Interviewer: What is the target?

Designer: It is a MarR family winged helix-turn-helix transcriptional regulator from Bifidobacterium psychraerophilum, possibly just one domain of it. The site is a mostly helical surface where hydrophobic side chains lie among charged ones.

Interviewer: The target sequence is: MEQHHFVRTCAYFTAARYMRSVEMAADRIFAPTGMKPAYSYIMMTLQDSHPMTIRALCEALGYERSTLSRMVHTLAGQQLVTLSTRGRAVLIELGPLSEAFLVKANECLAAFASFTDLALGEDKPRVAAVLNSANQRLREHAE

The starting design, a 65-residue minibinder, is: MPRVTREVQDFLWEVIDEVADSQDPNTLIQTLAEFKEAYKAGATQSESVAVGRAELERIKRERAQ

Co-folded model of the target and the binder:
């Protein structure tokens, strides 16, 4: 067998390496929120559509239920969301400290967009389009 | 814009570090706006870094006062 080529060709490895690289930038740019970037994206999704069930939020963001539930409880502990129950569903609403957090999160998002616009240039929309299309195909097959 | 040079990449990462240190994401937005404006006006990438760096240093001086 010849030399392995997965560094350049494997769908898993190339995506994972890209994620680690972009995450290094996101971690620094979103640092002003005091939380990892994922929390900003959860909160901004809720800003656009609240209240949401945990199930709806999982579907919107592509998280496993246990992972998202843990993050939502962390947000609740920081008063960024409030949780209520309606029947068997858990509803997530914006909490009393959410407004100030969201102002900062949206500033960080704009800064991150400005960074990636330059760093990736014309590749930025191409990478996003390919990842969206590939993720949709993978999710459709699994469901 | 053509693929950014290593000099531009190093500068971008420097600006990100300043955002993290100052806790001010607008530092990055303002700095890169000056870079982009210079490049659009005909500056080379290297000349645009110099313009962006001047803005970064201006922001840092104002913050120190």
């Amino acid at each position: 067998m010849e030399q392995h080529h997965f560094v350049r060709t494997c769908a898993y490895f190339t995506a994972a390496r890209y994620m680690r690289s972009v995450e290094m930038a996101a971690d620094r740019i979103f640092a002003p929120t005091g939380m990892k970037p994922a929390y900003s994206y959860i909160m901004m999704t809720l800003q656009d559509s609240h209240p949401m069930t945990i199930r709806a939020l999982c579907e919107a963001l592509g998280y496993e239920r246990s992972t998202l539930s843990r993050m939502v409880h962390t947000l609740a502990g920081q008063q960024l969301v409030t949780l209520s129950t309606r029947g068997r569903a858990v509803l997530i609403e914006l909490g009393p400290l959410s407004e100030a957090f969201l102002v900062k999160a949206n500033e960080c998002l704009a800064a991150f967009a400005s960074f990636t616009d330059l760093a990736l240039g014309e590749d930025k929309p191409r990478v996003a389009a390919v990842l969206n299309s590939a993720n949709q195909r993978l999710r459709e097959h699994a469901e | 814009m053509p693929r950014v040079t290593r000099e531009v990449q190093d500068f971008l990462w420097e600006v990100i570090d300043e955002v993290a240190d100052s806790q001010d994401p607008n530092t990055l937005i303002q700095t890169l706006a000056e870079f982009k404006e210079a490049y659009k006006a005909g500056a080379t990438q290297s000349e645009s870094v110099a313009v962006g760096r001047a803005e970064l240093e201006r922001i840092k001086r104002e913050r120190a006062q």

How do they meet?

Designer: All structures and outcomes here are computed predictions, untested by experiment. On binder helix 1, L12, W13 and I16 gather around target F115, and D17 forms a salt bridge with target R28. Binder helix 2 runs from P25, beside target P32, to F35, against target L118.

Interviewer: Each design builds on the best design so far. What happens with L28Y and L32F?

Designer: The design is inferior by the score. On helix 2, tyrosine 28 keeps leucine's contacts with target I29 and A111 but loses F115. Phenylalanine 32 adds target F115 to S114 and L118. The rings may be too bulky, though neither can be blamed alone.

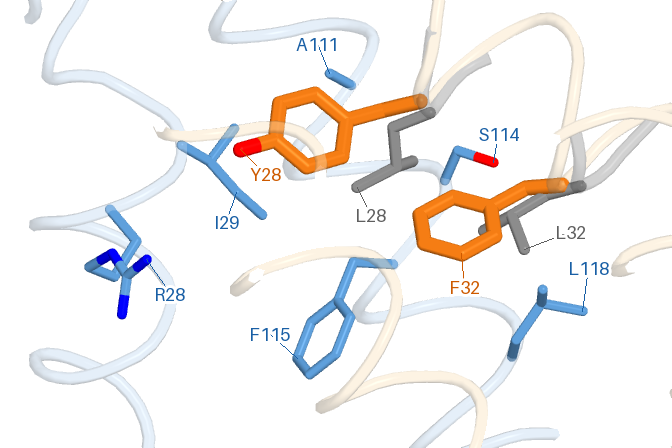
Binder L28Y and L32F, old side chains gray and new ones orange, with target I29, A111, F115 and L118 in blue. Here and below, any dashes link polar atoms that lie close in one sampled model; the discussion ignores those that don't recur across predictions.

Interviewer: What about N26H?

Designer: It is about level by the score, so the starting design stays. On helix 2, asparagine only grazes target E107, whereas histidine rests against it and forms a hydrogen bond. That brings no clear gain, perhaps because water competes for such bonds.

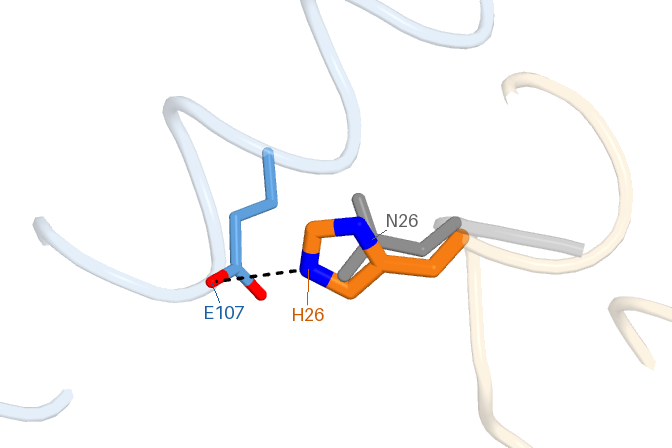
Binder N26H beside target E107.

Interviewer: And N26R with I29L?

Designer: The score is essentially unchanged, and neither is kept. Arginine lies against target E107 without forming a salt bridge, despite their opposite charges. Leucine covers target A110 and A111 as isoleucine does, while binder Q23 loses target P32.

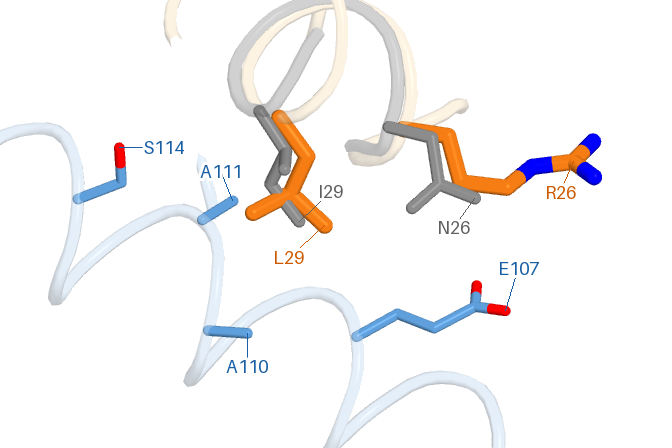
Binder N26R and I29L with target E107, A110, A111 and S114.

Interviewer: How do V4I and I16W fare?

Designer: That design is far inferior by the score. In the binder's opening loop, isoleucine 4 firms up a marginal contact with target L118. Tryptophan 16 retains target A25, R28, I29 and F115, but binder W13 loses target A25 and F115. The large ring may displace its helix 1 neighbour.

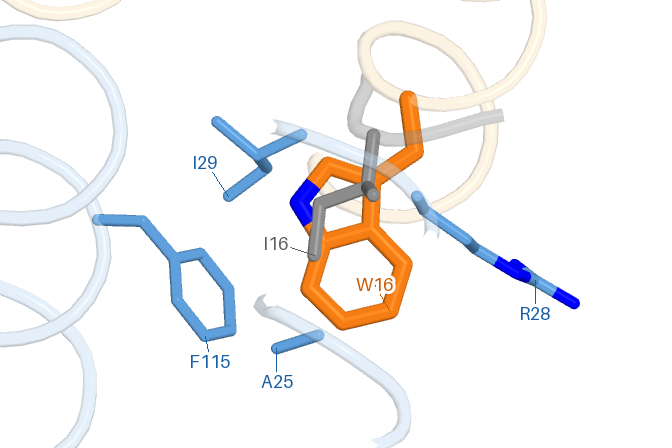
Binder I16W among target A25, R28, I29 and F115.

Interviewer: What if I16W comes with I29M?

Designer: This too is far inferior by the score. The binder cannot be placed reliably, so there are no new contacts to interpret. Crowding by tryptophan is a plausible common cause, although I16W is not isolated in either design.

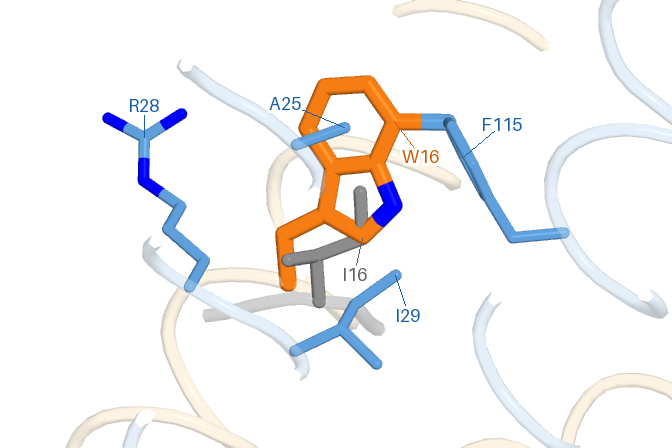
Binder I16W with target A25, R28, I29 and F115.

Interviewer: What do L12M and I29N do?

Designer: They leave the score about where it is and are not kept. Methionine, hydrophobic like leucine, preserves the contacts with target F115, L118 and A119. Asparagine keeps target A111 but gives up A110. Elsewhere, binder V4 gains target L118 and binder L28 loses target F115, so the changes may offset one another.

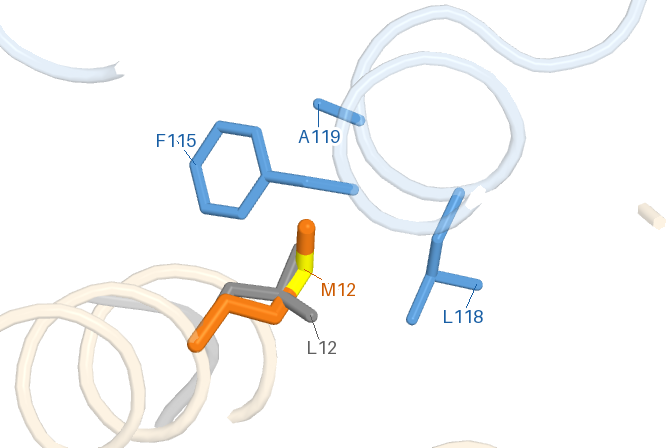
Binder L12M beside target F115, L118 and A119.

Interviewer: And L12V with I16E?

Designer: By the score it is far inferior, and no dependable binding arrangement emerges. The original isoleucine touches target A25, R28, I29 and F115. Burying a carboxylate in that largely nonpolar patch would probably be costly, even with an arginine nearby.

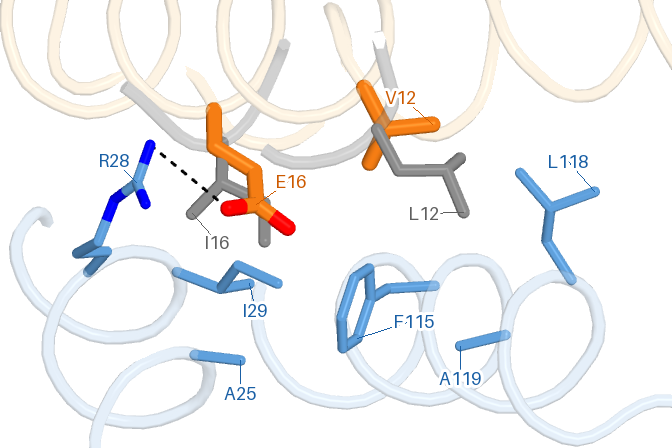
Binder L12V and I16E with target A25, R28, I29, F115 and L118.

Interviewer: What comes of P25R and I29F?

Designer: The result is far inferior by the score, with the binder's position uncertain. Proline originally nestles among target P32, K104, E107 and C108, and isoleucine lies over target A110 and A111. Larger side chains might hold helix 2 away, but there are no reliable contacts to confirm that.

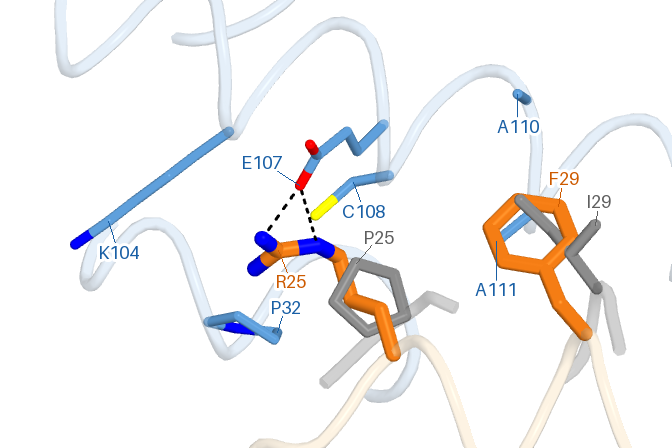
Binder P25R and I29F with target P32, K104, E107, C108, A110 and A111.

Interviewer: How about L28F and K36L?

Designer: The pair is far inferior by the score. Phenylalanine trades target I29 for S114, keeping A111 and F115. Farther along helix 2, lysine 36 brushes target S114, D117 and L118, whereas leucine finds no lasting partner. Binder V4 gains target L118, but binder I29 loses target A110 and binder L32 loses target L118, suggesting that the helix shifts.

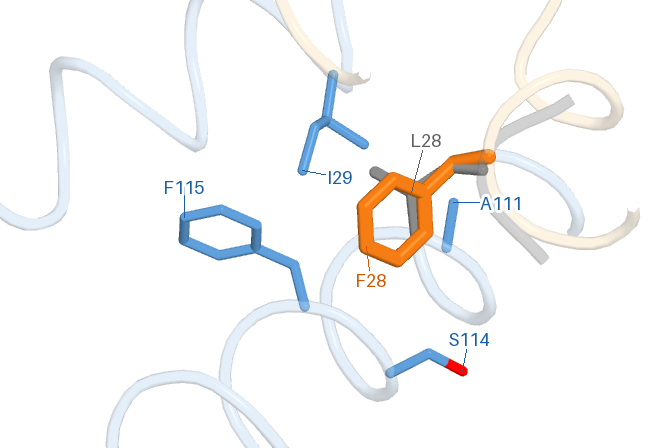
Binder L28F among target I29, A111, S114 and F115.

Interviewer: What about L12S with L28E?

Designer: This design is far inferior by the score and has no trustworthy placement. Both original leucines touch target F115. A small polar group and a charge presumably strip away the hydrophobic cover around that ring.

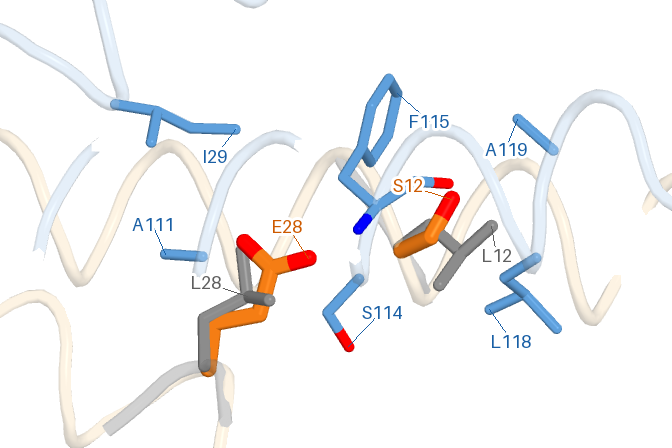
Binder L12S and L28E with target I29, A111, F115, L118 and A119.

Interviewer: And P25L with L28T?

Designer: It comes out inferior by the score. Leucine 25 keeps target E107 and C108 and adds A111, but loses P32 and K104. The shorter threonine hardly reaches target A111 and misses I29 and F115. Although binder L32 gains target F115, binder I29 leaves target A110 and A111, so the start of helix 2 seems less well seated.

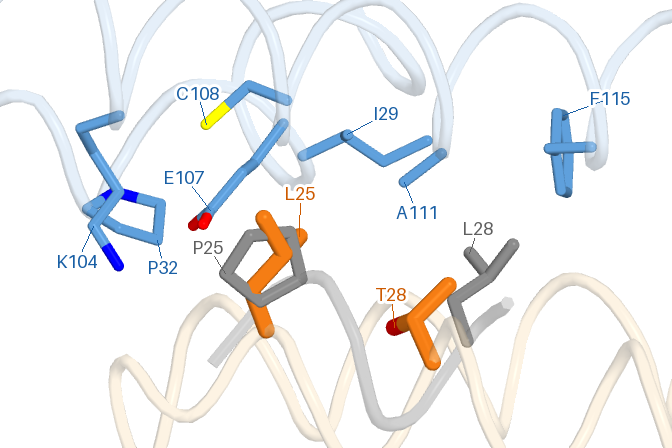
Binder P25L and L28T with target I29, P32, E107, C108 and A111.

Interviewer: What happens with L12V and I16M?

Designer: The design is comparable by the score, so the starting sequence remains. The smaller valine holds target F115 but loses L118 and A119, while methionine keeps all of isoleucine's partners. Binder W13 and L28 lose target F115, and binder V4 gains target L118. Position 16 appears to accept a flexible hydrophobic chain.

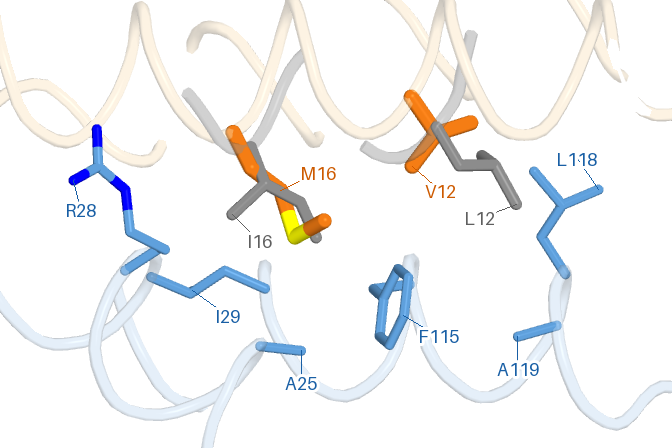
Binder L12V and I16M with target A25, R28, I29, F115 and L118.

Interviewer: How do L28K and I29L fare?

Designer: They are far inferior by the score, leaving the binding arrangement unresolved. Since I29L is tolerated alongside N26R, suspicion falls on lysine, which would bring a charge to the nonpolar patch of target I29, A111 and F115.

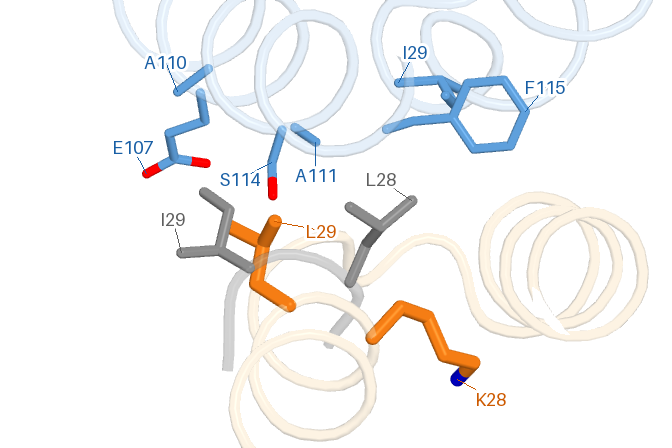
Binder L28K and I29L with target I29, A110, A111 and F115.

Interviewer: What about N26M and I29V?

Designer: This design is superior by the score and becomes the best design so far, carrying both substitutions forward. Methionine lies along target E107, which asparagine only skims, and valine keeps target A110 and A111 with less bulk. Helix 2 may sit more comfortably, but binder I16 loses target A25 and binder L28 loses target F115. The contacts do not fully explain the gain, and neither substitution earns sole credit.

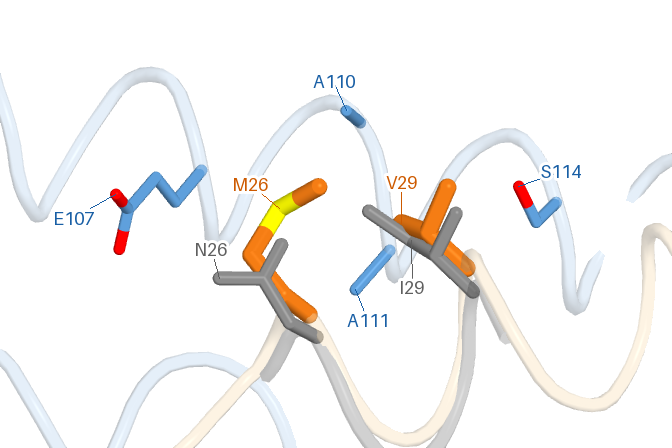
Binder N26M and I29V with target E107, A110, A111 and S114.

Interviewer: From there, what do L28Y and V29R do?

Designer: They make it far inferior by the score. Tyrosine leaves target I29, reaches S114 and F115, and hydrogen-bonds to the F115 backbone. Arginine loses valine's hold on target A110 and A111. Contacts appear elsewhere, including a hydrogen bond from binder K36 to target S114, but binder M26 loses target E107 and binder L32 loses target S114. The new bonds apparently cannot repay the disturbed packing.

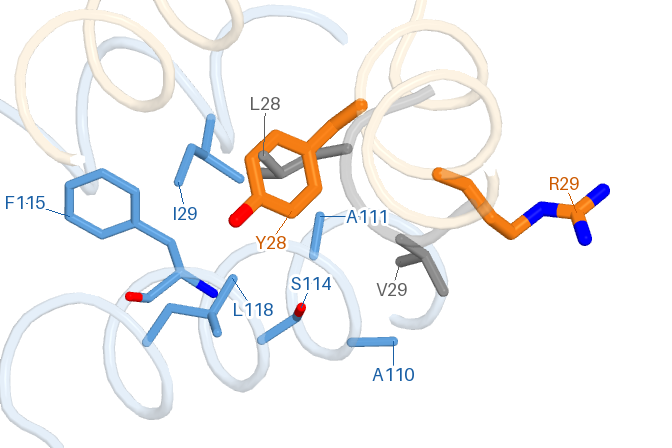
Binder L28Y and V29R with target I29, A110, A111, S114 and F115.

Interviewer: And W13Y with I16Y?

Designer: By the score, that is far inferior. Tyrosine 13 gives up tryptophan's contacts with target M24, A25 and F115 and merely grazes R28. Tyrosine 16 keeps isoleucine's partners and adds target A25, but binder L12 loses target A119 and binder A20 loses target R28. Lost tryptophan surface and crowding at 16 could both contribute.

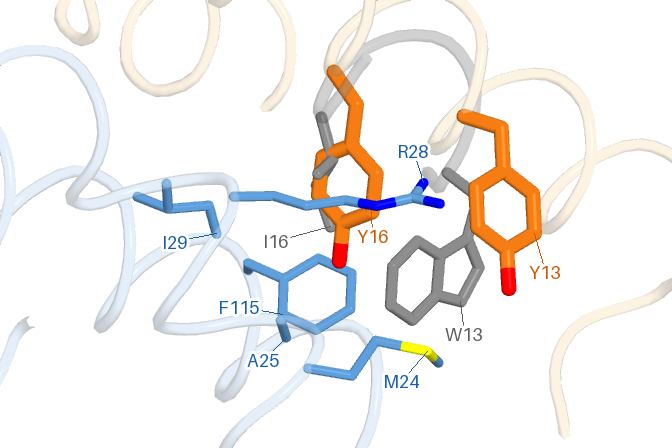
Binder W13Y and I16Y with target M24, A25, R28, I29 and F115.

Interviewer: What does K36I do alone?

Designer: It is inferior by the score, so lysine stays. In the best design so far, lysine leans on target L118. Isoleucine makes no consistent contact, and binder A20 loses target R28. The position probably benefits from lysine's reach.

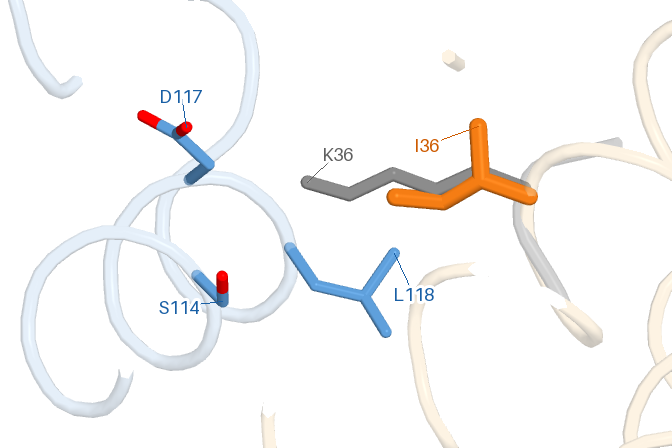
Binder K36I with target S114, D117 and L118.

Interviewer: And L32V alone?

Designer: It is superior by the score and is carried forward. Valine keeps leucine's contacts with target S114 and L118, while binder K36 gains target D117 and binder A20 loses target R28. The gain belongs to this substitution, perhaps because a shorter side chain lets helix 2 settle closer.

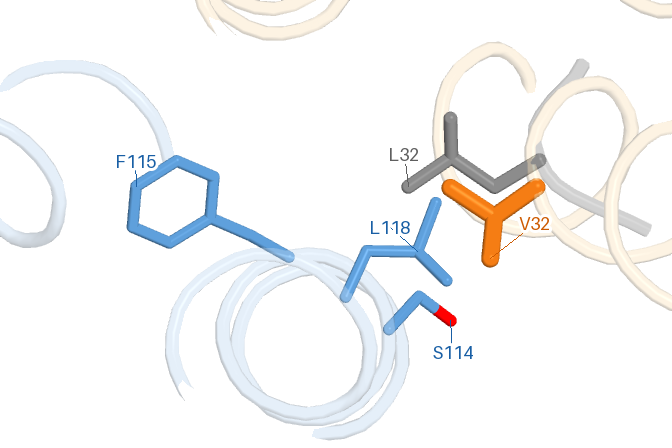
Binder L32V with target S114, F115 and L118.

Interviewer: What happens with V4I and Q23G?

Designer: The design is superior by the score, and both are kept. Isoleucine rests on target L118, which valine scarcely reaches. In the loop before helix 2, glycine exchanges glutamine's contact with target P32 for a backbone hydrogen bond to target K104. Binder V19 gains target I29, and binder A20 regains target R28. Glycine's flexibility may help the loop fit, but the two effects cannot be separated.

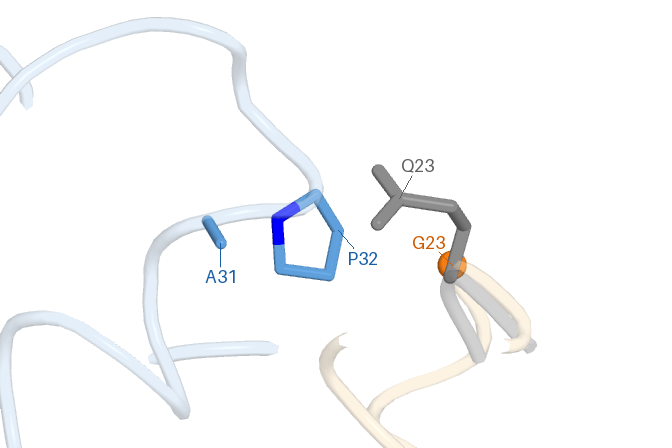
Binder Q23G beside target A31 and P32.

Interviewer: Which design is best overall?

Designer: The one carrying V4I, Q23G, N26M, I29V and L32V. It is far superior to the start by the score, and its interface is predicted with confidence. Its sequence is: MPRITREVQDFLWEVIDEVADSGDPMTLVQTVAEFKEAYKAGATQSESVAVGRAELERIKRERAQ

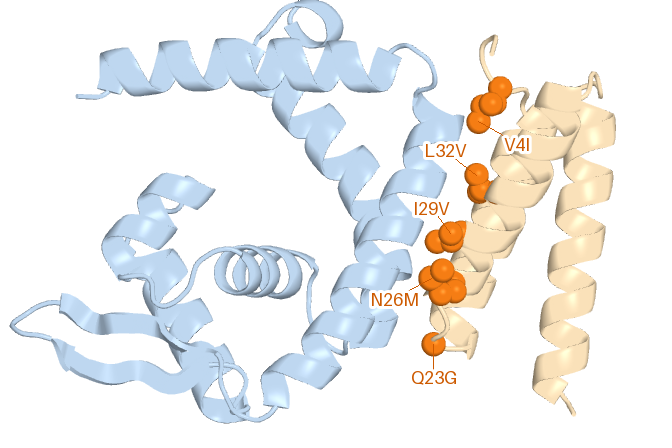
The final complex, with the target pale blue, the binder pale orange and side chains that differ from the start as orange spheres.

Interviewer: What does this target want from a binder?

Designer: The predictions favor a hydrophobic centre of moderate bulk: binder L12 against target F115 and L118, binder I16 against target R28, I29 and F115, and binder L28 against target I29 and A111. Beside these, binder W13 covers target M24 and A25, and binder P25 fits between target P32 and C108.

Along helix 2, they favor compact valines at 29 and 32, methionine at 26, and lysine at 36, which ends up in a salt bridge with target D117. Binder D17 retains its bridge to target R28, though it is never varied. In the binder's loops, isoleucine 4 and glycine 23 are favored together.

The predictions argue against aromatic rings or charges at binder positions 16 and 28, replacing binder W13 or P25, and swapping binder K36 for a branched hydrophobic residue. Most of that evidence comes from paired substitutions, so it applies most firmly to those combinations.